# Reshaping a minibinder against a thaumatin-like protein

How should a helix meet a surface where aromatic rings lie among charged and polar groups? Covering the rings can be favorable, but stripping water from their neighbors has a cost. That is the problem at this site on pathogenesis-related thaumatin-like protein 3.2 from Cryptomeria japonica. All structures and binding effects here are computational predictions, with no experimental measurements behind them.

Target sequence: INVKAATFDITNQCPYTVWAAASPGGGRQLAKGQTWTIQVPAGTTGGRVWARTGCSFDRSGRGTCQTGDCNGMLSCQGYGQVPATLAEYALNQYMNLDFYDISLVDGFNVPISMTPTSTNPNCKGRITCLSDINSKCPSELKVNGGCKSACARYNTAQYCCTGASANNCGPTNYSKFFKGQCPQAYSYAKDDATSTFTCPSGTNYKVVFCG

Starting 67-residue binder: SKAEQAYEILVEAGKRFWKLPVNLDMALHEYGAKTPEEAEEYLRQHEEGMARVTREAEEKLIEVLRQ

The predicted pose of the binder on its target:
Amino acid sequence: INVKAATFDITNQCPYTVWAAASPGGGRQLAKGQTWTIQVPAGTTGGRVWARTGCSFDRSGRGTCQTGDCNGMLSCQGYGQVPATLAEYALNQYMNLDFYDISLVDGFNVPISMTPTSTNPNCKGRITCLSDINSKCPSELKVNGGCKSACARYNTAQYCCTGASANNCGPTNYSKFFKGQCPQAYSYAKDDATSTFTCPSGTNYKVVFCG
Amino acid sequence: SKAEQAYEILVEAGKRFWKLPVNLDMALHEYGAKTPEEAEEYLRQHEEGMARVTREAEEKLIEVLRQ
Repeated sequence: INVKAATFDITNQCPYTVWAAASPGGGRQLAKGQTWTIQVPAGTTGGRVWARTGCSFDRSGRGTCQTGDCNGMLSCQGYGQVPATLAEYALNQYMNLDFYDISLVDGFNVPISMTPTSTNPNCKGRITCLSDINSKCPSELKVNGGCKSACARYNTAQYCCTGASANNCGPTNYSKFFKGQCPQAYSYAKDDATSTFTCPSGTNYKVVFCG
Repeated sequence: SKAEQAYEILVEAGKRFWKLPVNLDMALHEYGAKTPEEAEEYLRQHEEGMARVTREAEEKLIEVLRQ
């Protein structure tokens, strides 16, 4: 039994340029229609792919992004700033499964789909969050280029499912807004039953911004 | 079948713990702890949550096997 690196094809289908980010993987500018392919090591946990918007980088790869910024670096070495729509995954894990999701716990900036490239019937298939959340964002959650989650906006134990709420945390009116827009995405940190999907170990993935 | 039910219980349990922090560094850098003390508390709470998820899954498995 061989455990191999997974291929992630990351494509921008937005009508605007994004700066794709991956942890692991780094980062890259993607004009409309461009694809960036990365190899993700076997056994990776805490994996994330997201889009950054409104970026300006100098020749050395230093600068800023309006959303999703990872310490001002073109090539991300860690996670980005909120808000950002996240494609998340862990590979070759428990029960020889990959676990994957789209998460709005850190808010939303760019629509995402995530598609495992497998015909295995135990693979749950494509998941999406393609609603125009930014145009519908509650005013108190709006920021330039994105929509914060209530956790990101208010940082309370209840909204973040932390502290005293870690084991007693349920949906709120804010999380219900996000869940109504993207039923397959995490709308709050404990939304596991409707938001995490699995495929057999050894699956490859496509992540598409705006498509 | 009982085997299919058991498999499903185990998969659903996995969905509840695959994102839990497994070390202090993750708690500090990915879960927003502001101090080492907060990070240790997050780890303790998450370890407790993992134990609960595991126990609940075991209870469901026992229930299936007794049918």

Each mutant is built on, and compared with, the running best, initially the starting binder. Replacements lie in the binder's first helix unless noted.

## K15V

Binder Lys15, which rests against target Thr196, becomes valine. This is predicted to destabilize the complex severely. The mutant cannot be placed reliably on the target, so contacts offer no explanation, though a short, uncharged side chain may be a poor substitute for lysine.

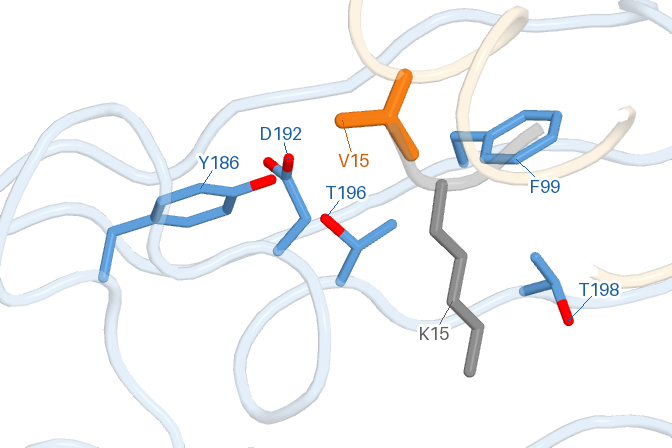
K15V near target Phe99, Thr196 and Thr198, with the old side chain gray, the new one orange and target residues blue. In every panel, a dashed line is a polar contact in that particular model; some don't hold up in repeat predictions, and the text doesn't count them.

## R52S

In the second helix, serine replaces Arg52, a hydrogen-bond partner of target Asn167. Expected affinity hardly moves, and the running best stands. Ser52 finds no lasting partner, suggesting that the bond is dispensable or offset by changes elsewhere.

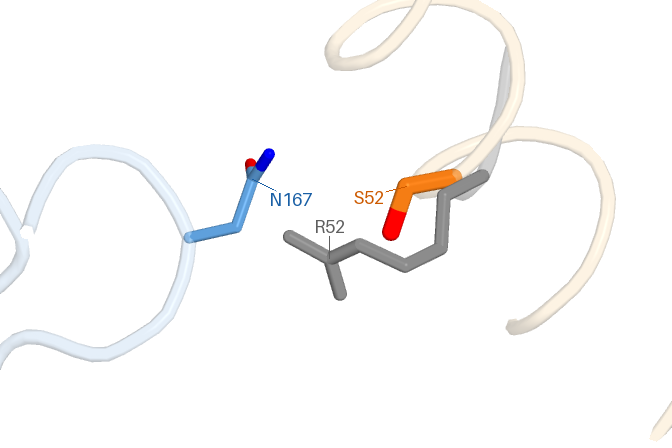
R52S beside target Asn167.

## W18Y and P21D

Tyrosine replaces Trp18, and aspartate replaces Pro21. The tryptophan lies against target Glu88, Tyr89, Ala90, Phe99, Tyr100, Asp101 and Thr196, hydrogen bonding to the last, while the proline has no regular partner. The pair is predicted to stabilize the complex greatly and is carried forward.

The binder shifts. Its Tyr18 keeps much of the packing and hydrogen bonds to target Asp101, while its Asp21 makes no persistent contact. A hydroxyl may suit this partly acidic pocket, and removing proline may relax the helix, but neither replacement can be credited alone.

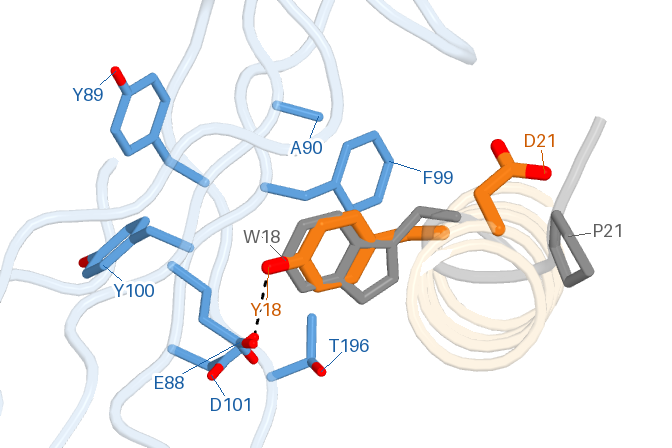
W18Y and P21D, with target Tyr89, Phe99, Asp101 and Thr196.

## N23E

Binder Asn23, which grazes target Ala189 and Lys190, becomes glutamate. Predicted stability is essentially unchanged, so asparagine stays. Glu23 forms a salt bridge with target Lys190, perhaps earning only enough to repay the cost of shedding water.

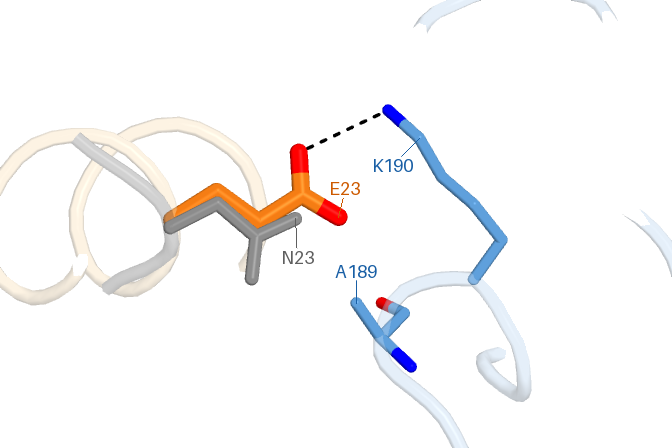
N23E beside target Ala189 and Lys190.

## F17M

Methionine replaces Phe17, whose ring leans on target Tyr94. No real change in affinity is expected, and the mutant is set aside. Met17 only brushes that tyrosine, so the ring contact probably contributes little.

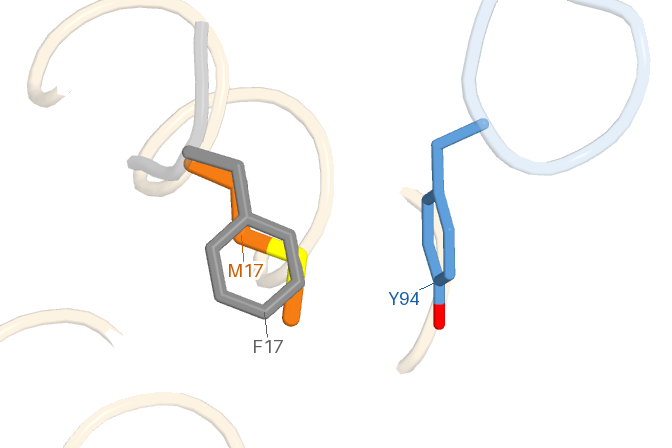
F17M beside target Tyr94.

## Y18L and L20Q

Binder Tyr18, seated by target Phe99 and bonded to Asp101, becomes leucine; binder Leu20, skimming target Lys190, becomes glutamine. Together they are expected to reduce affinity sharply and are dropped.

The binder sits differently, with Leu18 just reaching target Lys190 and Gln20 hydrogen bonding to target Thr45 and Tyr94. Loss of the aromatic anchor is a plausible cause, although the glutamine may contribute.

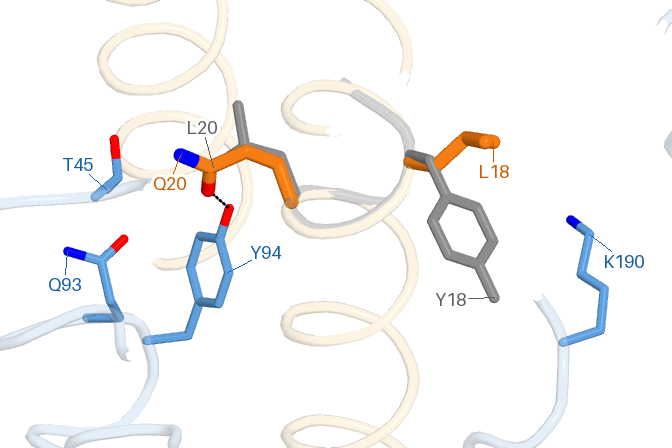
Y18L and L20Q near target Thr45, Tyr94 and Lys190, with the old binder superimposed on the new pose.

## K19W

Tryptophan replaces Lys19, which lies along target Tyr186, Ala189 and Asp192. The complex is predicted to be about as stable, and lysine remains. Trp19 covers the first two and hydrogen bonds to the backbone of target Ala189, apparently an even trade.

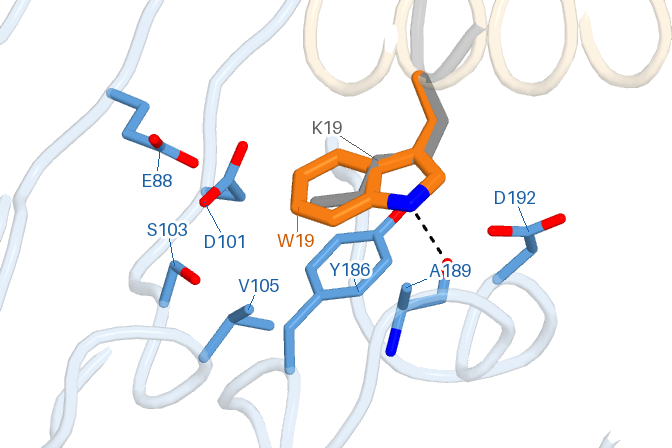
K19W among target Tyr186, Ala189 and Asp192.

## G14Y

Binder Gly14, in faint contact with target Tyr94 and Phe99, becomes tyrosine. The replacement is predicted to destabilize the complex and is discarded. The ring meets both residues and target Met95, but binder Tyr18 loses touch with target Tyr89. Added bulk may disturb neighboring packing in this version of the binder.

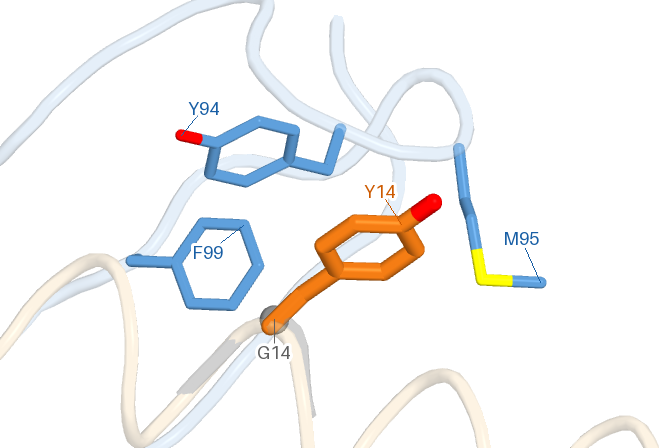
G14Y with target Tyr94, Met95 and Phe99.

## F17M and N23E

This mutant combines replacements of Phe17, against target Tyr94, and binder Asn23, near target Ala189 and Lys190. Though individually neutral, together they are expected to reduce affinity and are not kept.

Met17 contacts target Tyr94, and Glu23 pairs with target Lys190. However, binder Tyr18 and Lys19 both lose packing, which suggests that accommodating the pair unsettles the central contacts.

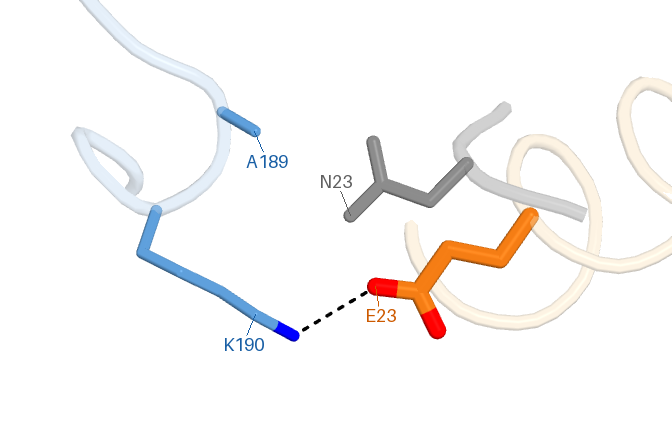
N23E in the double mutant, with target Ala189 and Lys190.

## M26R

Arginine replaces Met26, which sits against target Val105. It is expected to enhance affinity slightly and joins the running best.

Arg26 keeps that contact and adds salt bridges to target Glu88 and Asp106. Its hydrocarbon stem can pack much as methionine does while its tip reaches the acids. Repulsion from nearby target Arg48 may limit the gain.

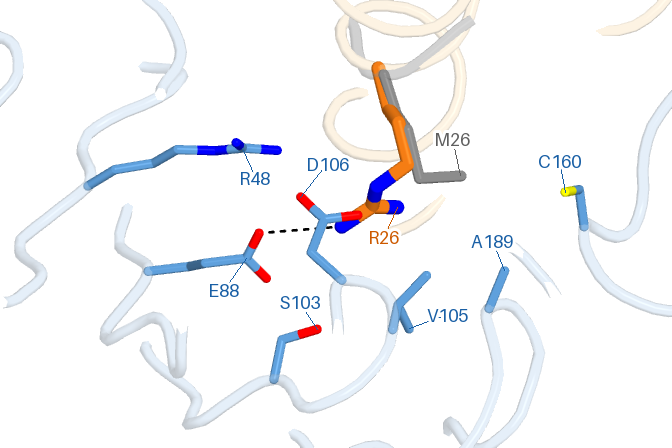
M26R among target Arg48, Glu88, Val105 and Asp106.

## V11T

Binder Val11, touching target Leu97, becomes the similarly shaped but polar threonine. Predicted stability holds level, and valine stays. Thr11 only skirts target Leu97, Phe99 and Thr198, implying that the original hydrophobic contact is a minor one.

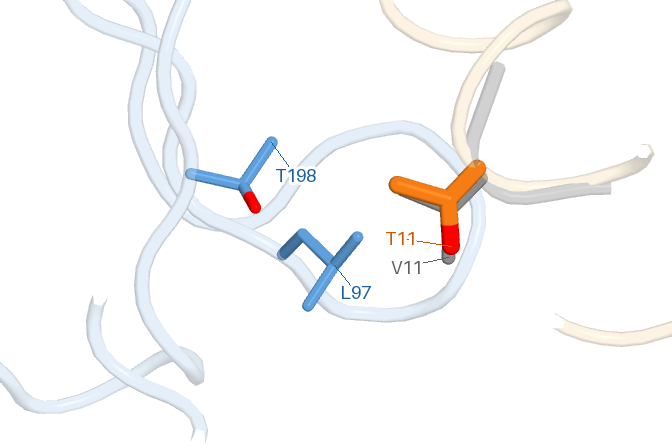
V11T near target Leu97 and Thr198.

## K19R

Arginine replaces Lys19, now resting on target Tyr186 and Asp192. This is predicted to stabilize the complex, and the mutant becomes the running best.

Arg19 retains both contacts, hydrogen bonds to target Tyr186 and forms salt bridges with target Glu88 and Asp101. Its broad guanidinium group probably links these polar partners more readily than lysine's single amine.

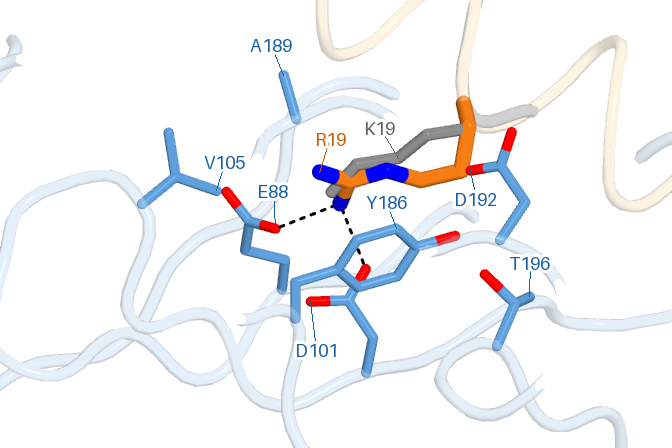
K19R with target Glu88, Asp101, Tyr186 and Asp192.

## R19Y

Binder Arg19, bridging target Glu88 and Asp101, becomes tyrosine. Affinity is expected to stay much the same, so arginine is retained. Tyr19 hydrogen bonds to target Glu88 and Ser103 and lies against target Tyr186 and Ala189. Packing with well-placed side-chain hydrogen bonds can apparently stand in for charge here.

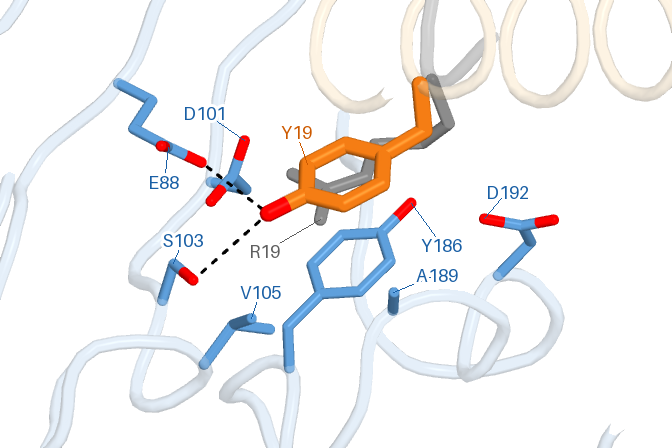
R19Y with target Glu88, Ser103, Tyr186 and Ala189.

## F17Y

Binder Phe17, next to target Tyr94, gains a hydroxyl. The predicted effect on stability is negligible, and the running best stands. Tyr17 makes the same contact, with no evident target partner for its hydroxyl.

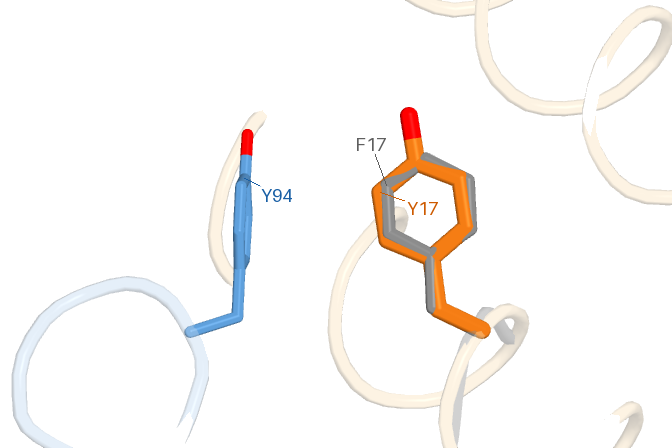
F17Y beside target Tyr94.

## L10M and K15L

Methionine replaces Leu10, which contacts target Met95, and leucine replaces Lys15, which spans target Phe99, Thr196 and Thr198. A large reduction in affinity is expected, so neither is kept.

Met10 preserves its contact, whereas Leu15 no longer reaches target Thr198. Taken with K15V, this hints that lysine's length or charge matters, although the effect of L10M is not separated out.

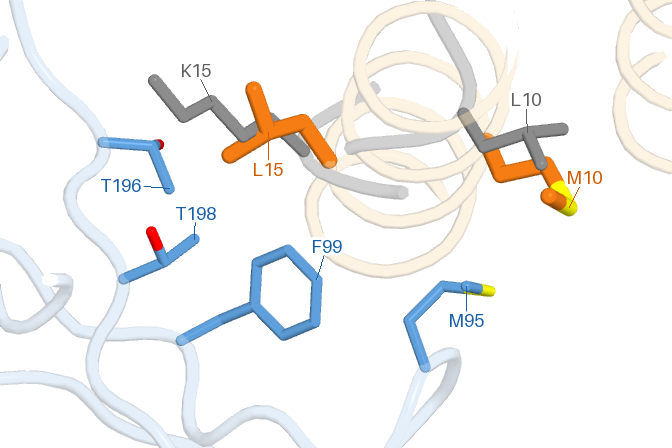
L10M and K15L with target Met95, Phe99, Thr196 and Thr198.

## G14Y alongside Arg19 and Arg26

Tyrosine again replaces Gly14, at the fringe of target Tyr94 and Phe99, now in a binder carrying both new arginines. Predicted stability is about unchanged, and glycine stays.

The ring again meets target Tyr94, Met95 and Phe99, while binder Tyr18 loses its hydrogen bond to the backbone of target Glu88. Gains and losses may cancel in this setting.

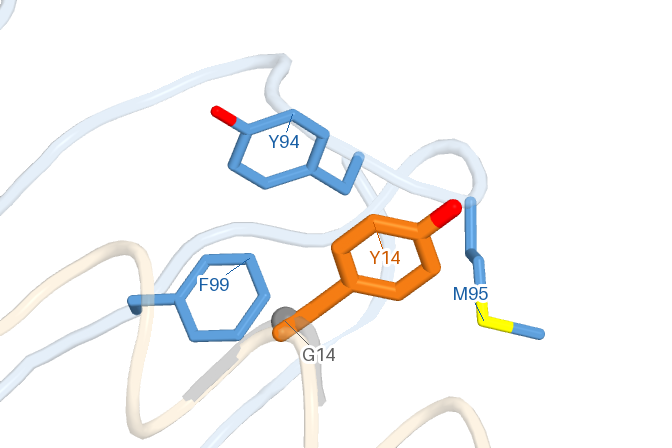
G14Y near target Tyr94, Met95 and Phe99.

## Y31R

Binder Tyr31, covering target Cys151, Cys160 and Thr162, becomes arginine. With expected affinity roughly equal, tyrosine remains. Arg31 contacts only target Cys160, so this patch does not seem to require a ring.

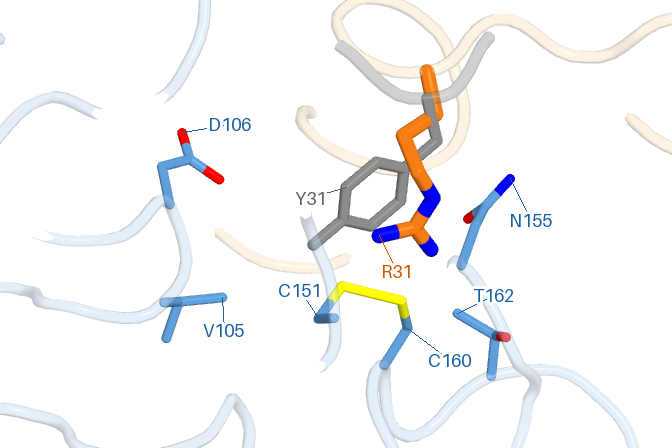
Y31R near target Cys151, Cys160 and Thr162.

## E30Q

Glutamine replaces Glu30, which pairs with target Arg48 and touches target Tyr79 but sits near the target's negative Asp106. The complex is predicted to be neither stabilized nor destabilized appreciably, and glutamate stays.

Gln30 keeps the ring contact and hydrogen bonds to both charged residues. Removing an attraction and a repulsion together plausibly leaves little net change.

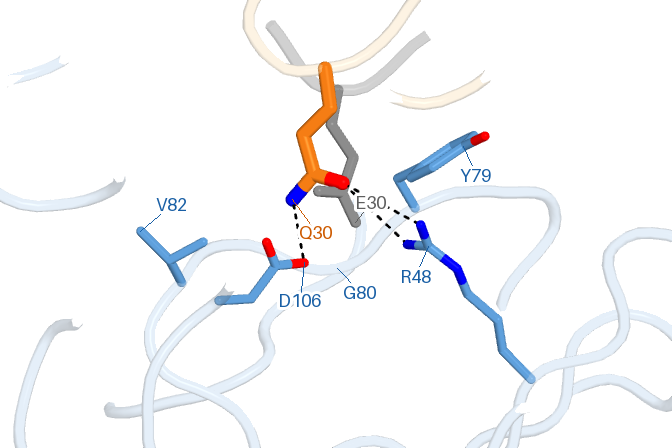
E30Q among target Arg48, Tyr79 and Asp106.

## The resulting binder

The overall best carries W18Y, K19R, P21D and M26R, which together are expected to enhance affinity greatly over the start.

Final sequence: SKAEQAYEILVEAGKRFYRLDVNLDRALHEYGAKTPEEAEEYLRQHEEGMARVTREAEEKLIEVLRQ

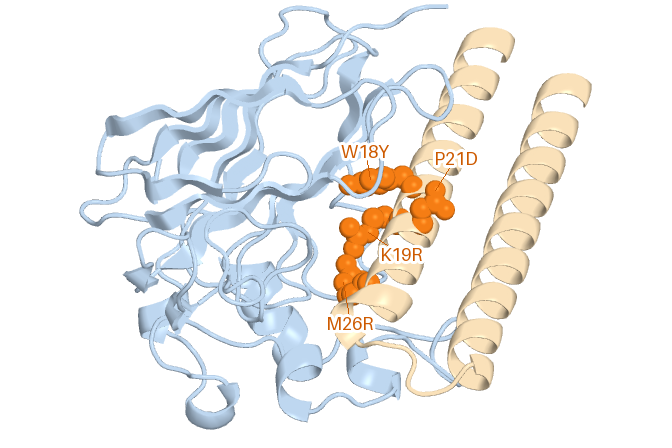
The final complex, with the target pale blue, the binder pale orange and side chains that differ from the start as orange spheres.

## What this target wants from a binder

The predictions favor an interface carried by binder positions 15, 18, 19 and 26 on the first helix. At 15 they prefer lysine, stretched across target Phe99, Thr196 and Thr198. At 18 they favor tyrosine, introduced together with binder Asp21, which fills the pocket and bonds to target Asp101. Position 19 suits arginine or tyrosine, both able to pack against target Tyr186 and engage target Glu88. Arginine at 26 adds a small benefit, probably through the nearby acids.

Binder positions 11, 17, 23, 30, 31 and 52 tolerate the single replacements tried, though neutral replacements can hurt in combination. The predictions argue against shorter aliphatic residues at 15, against Y18L with L20Q, and against expecting a gain from tyrosine at 14. Extra contacts seem worth little when they loosen those around binder Tyr18.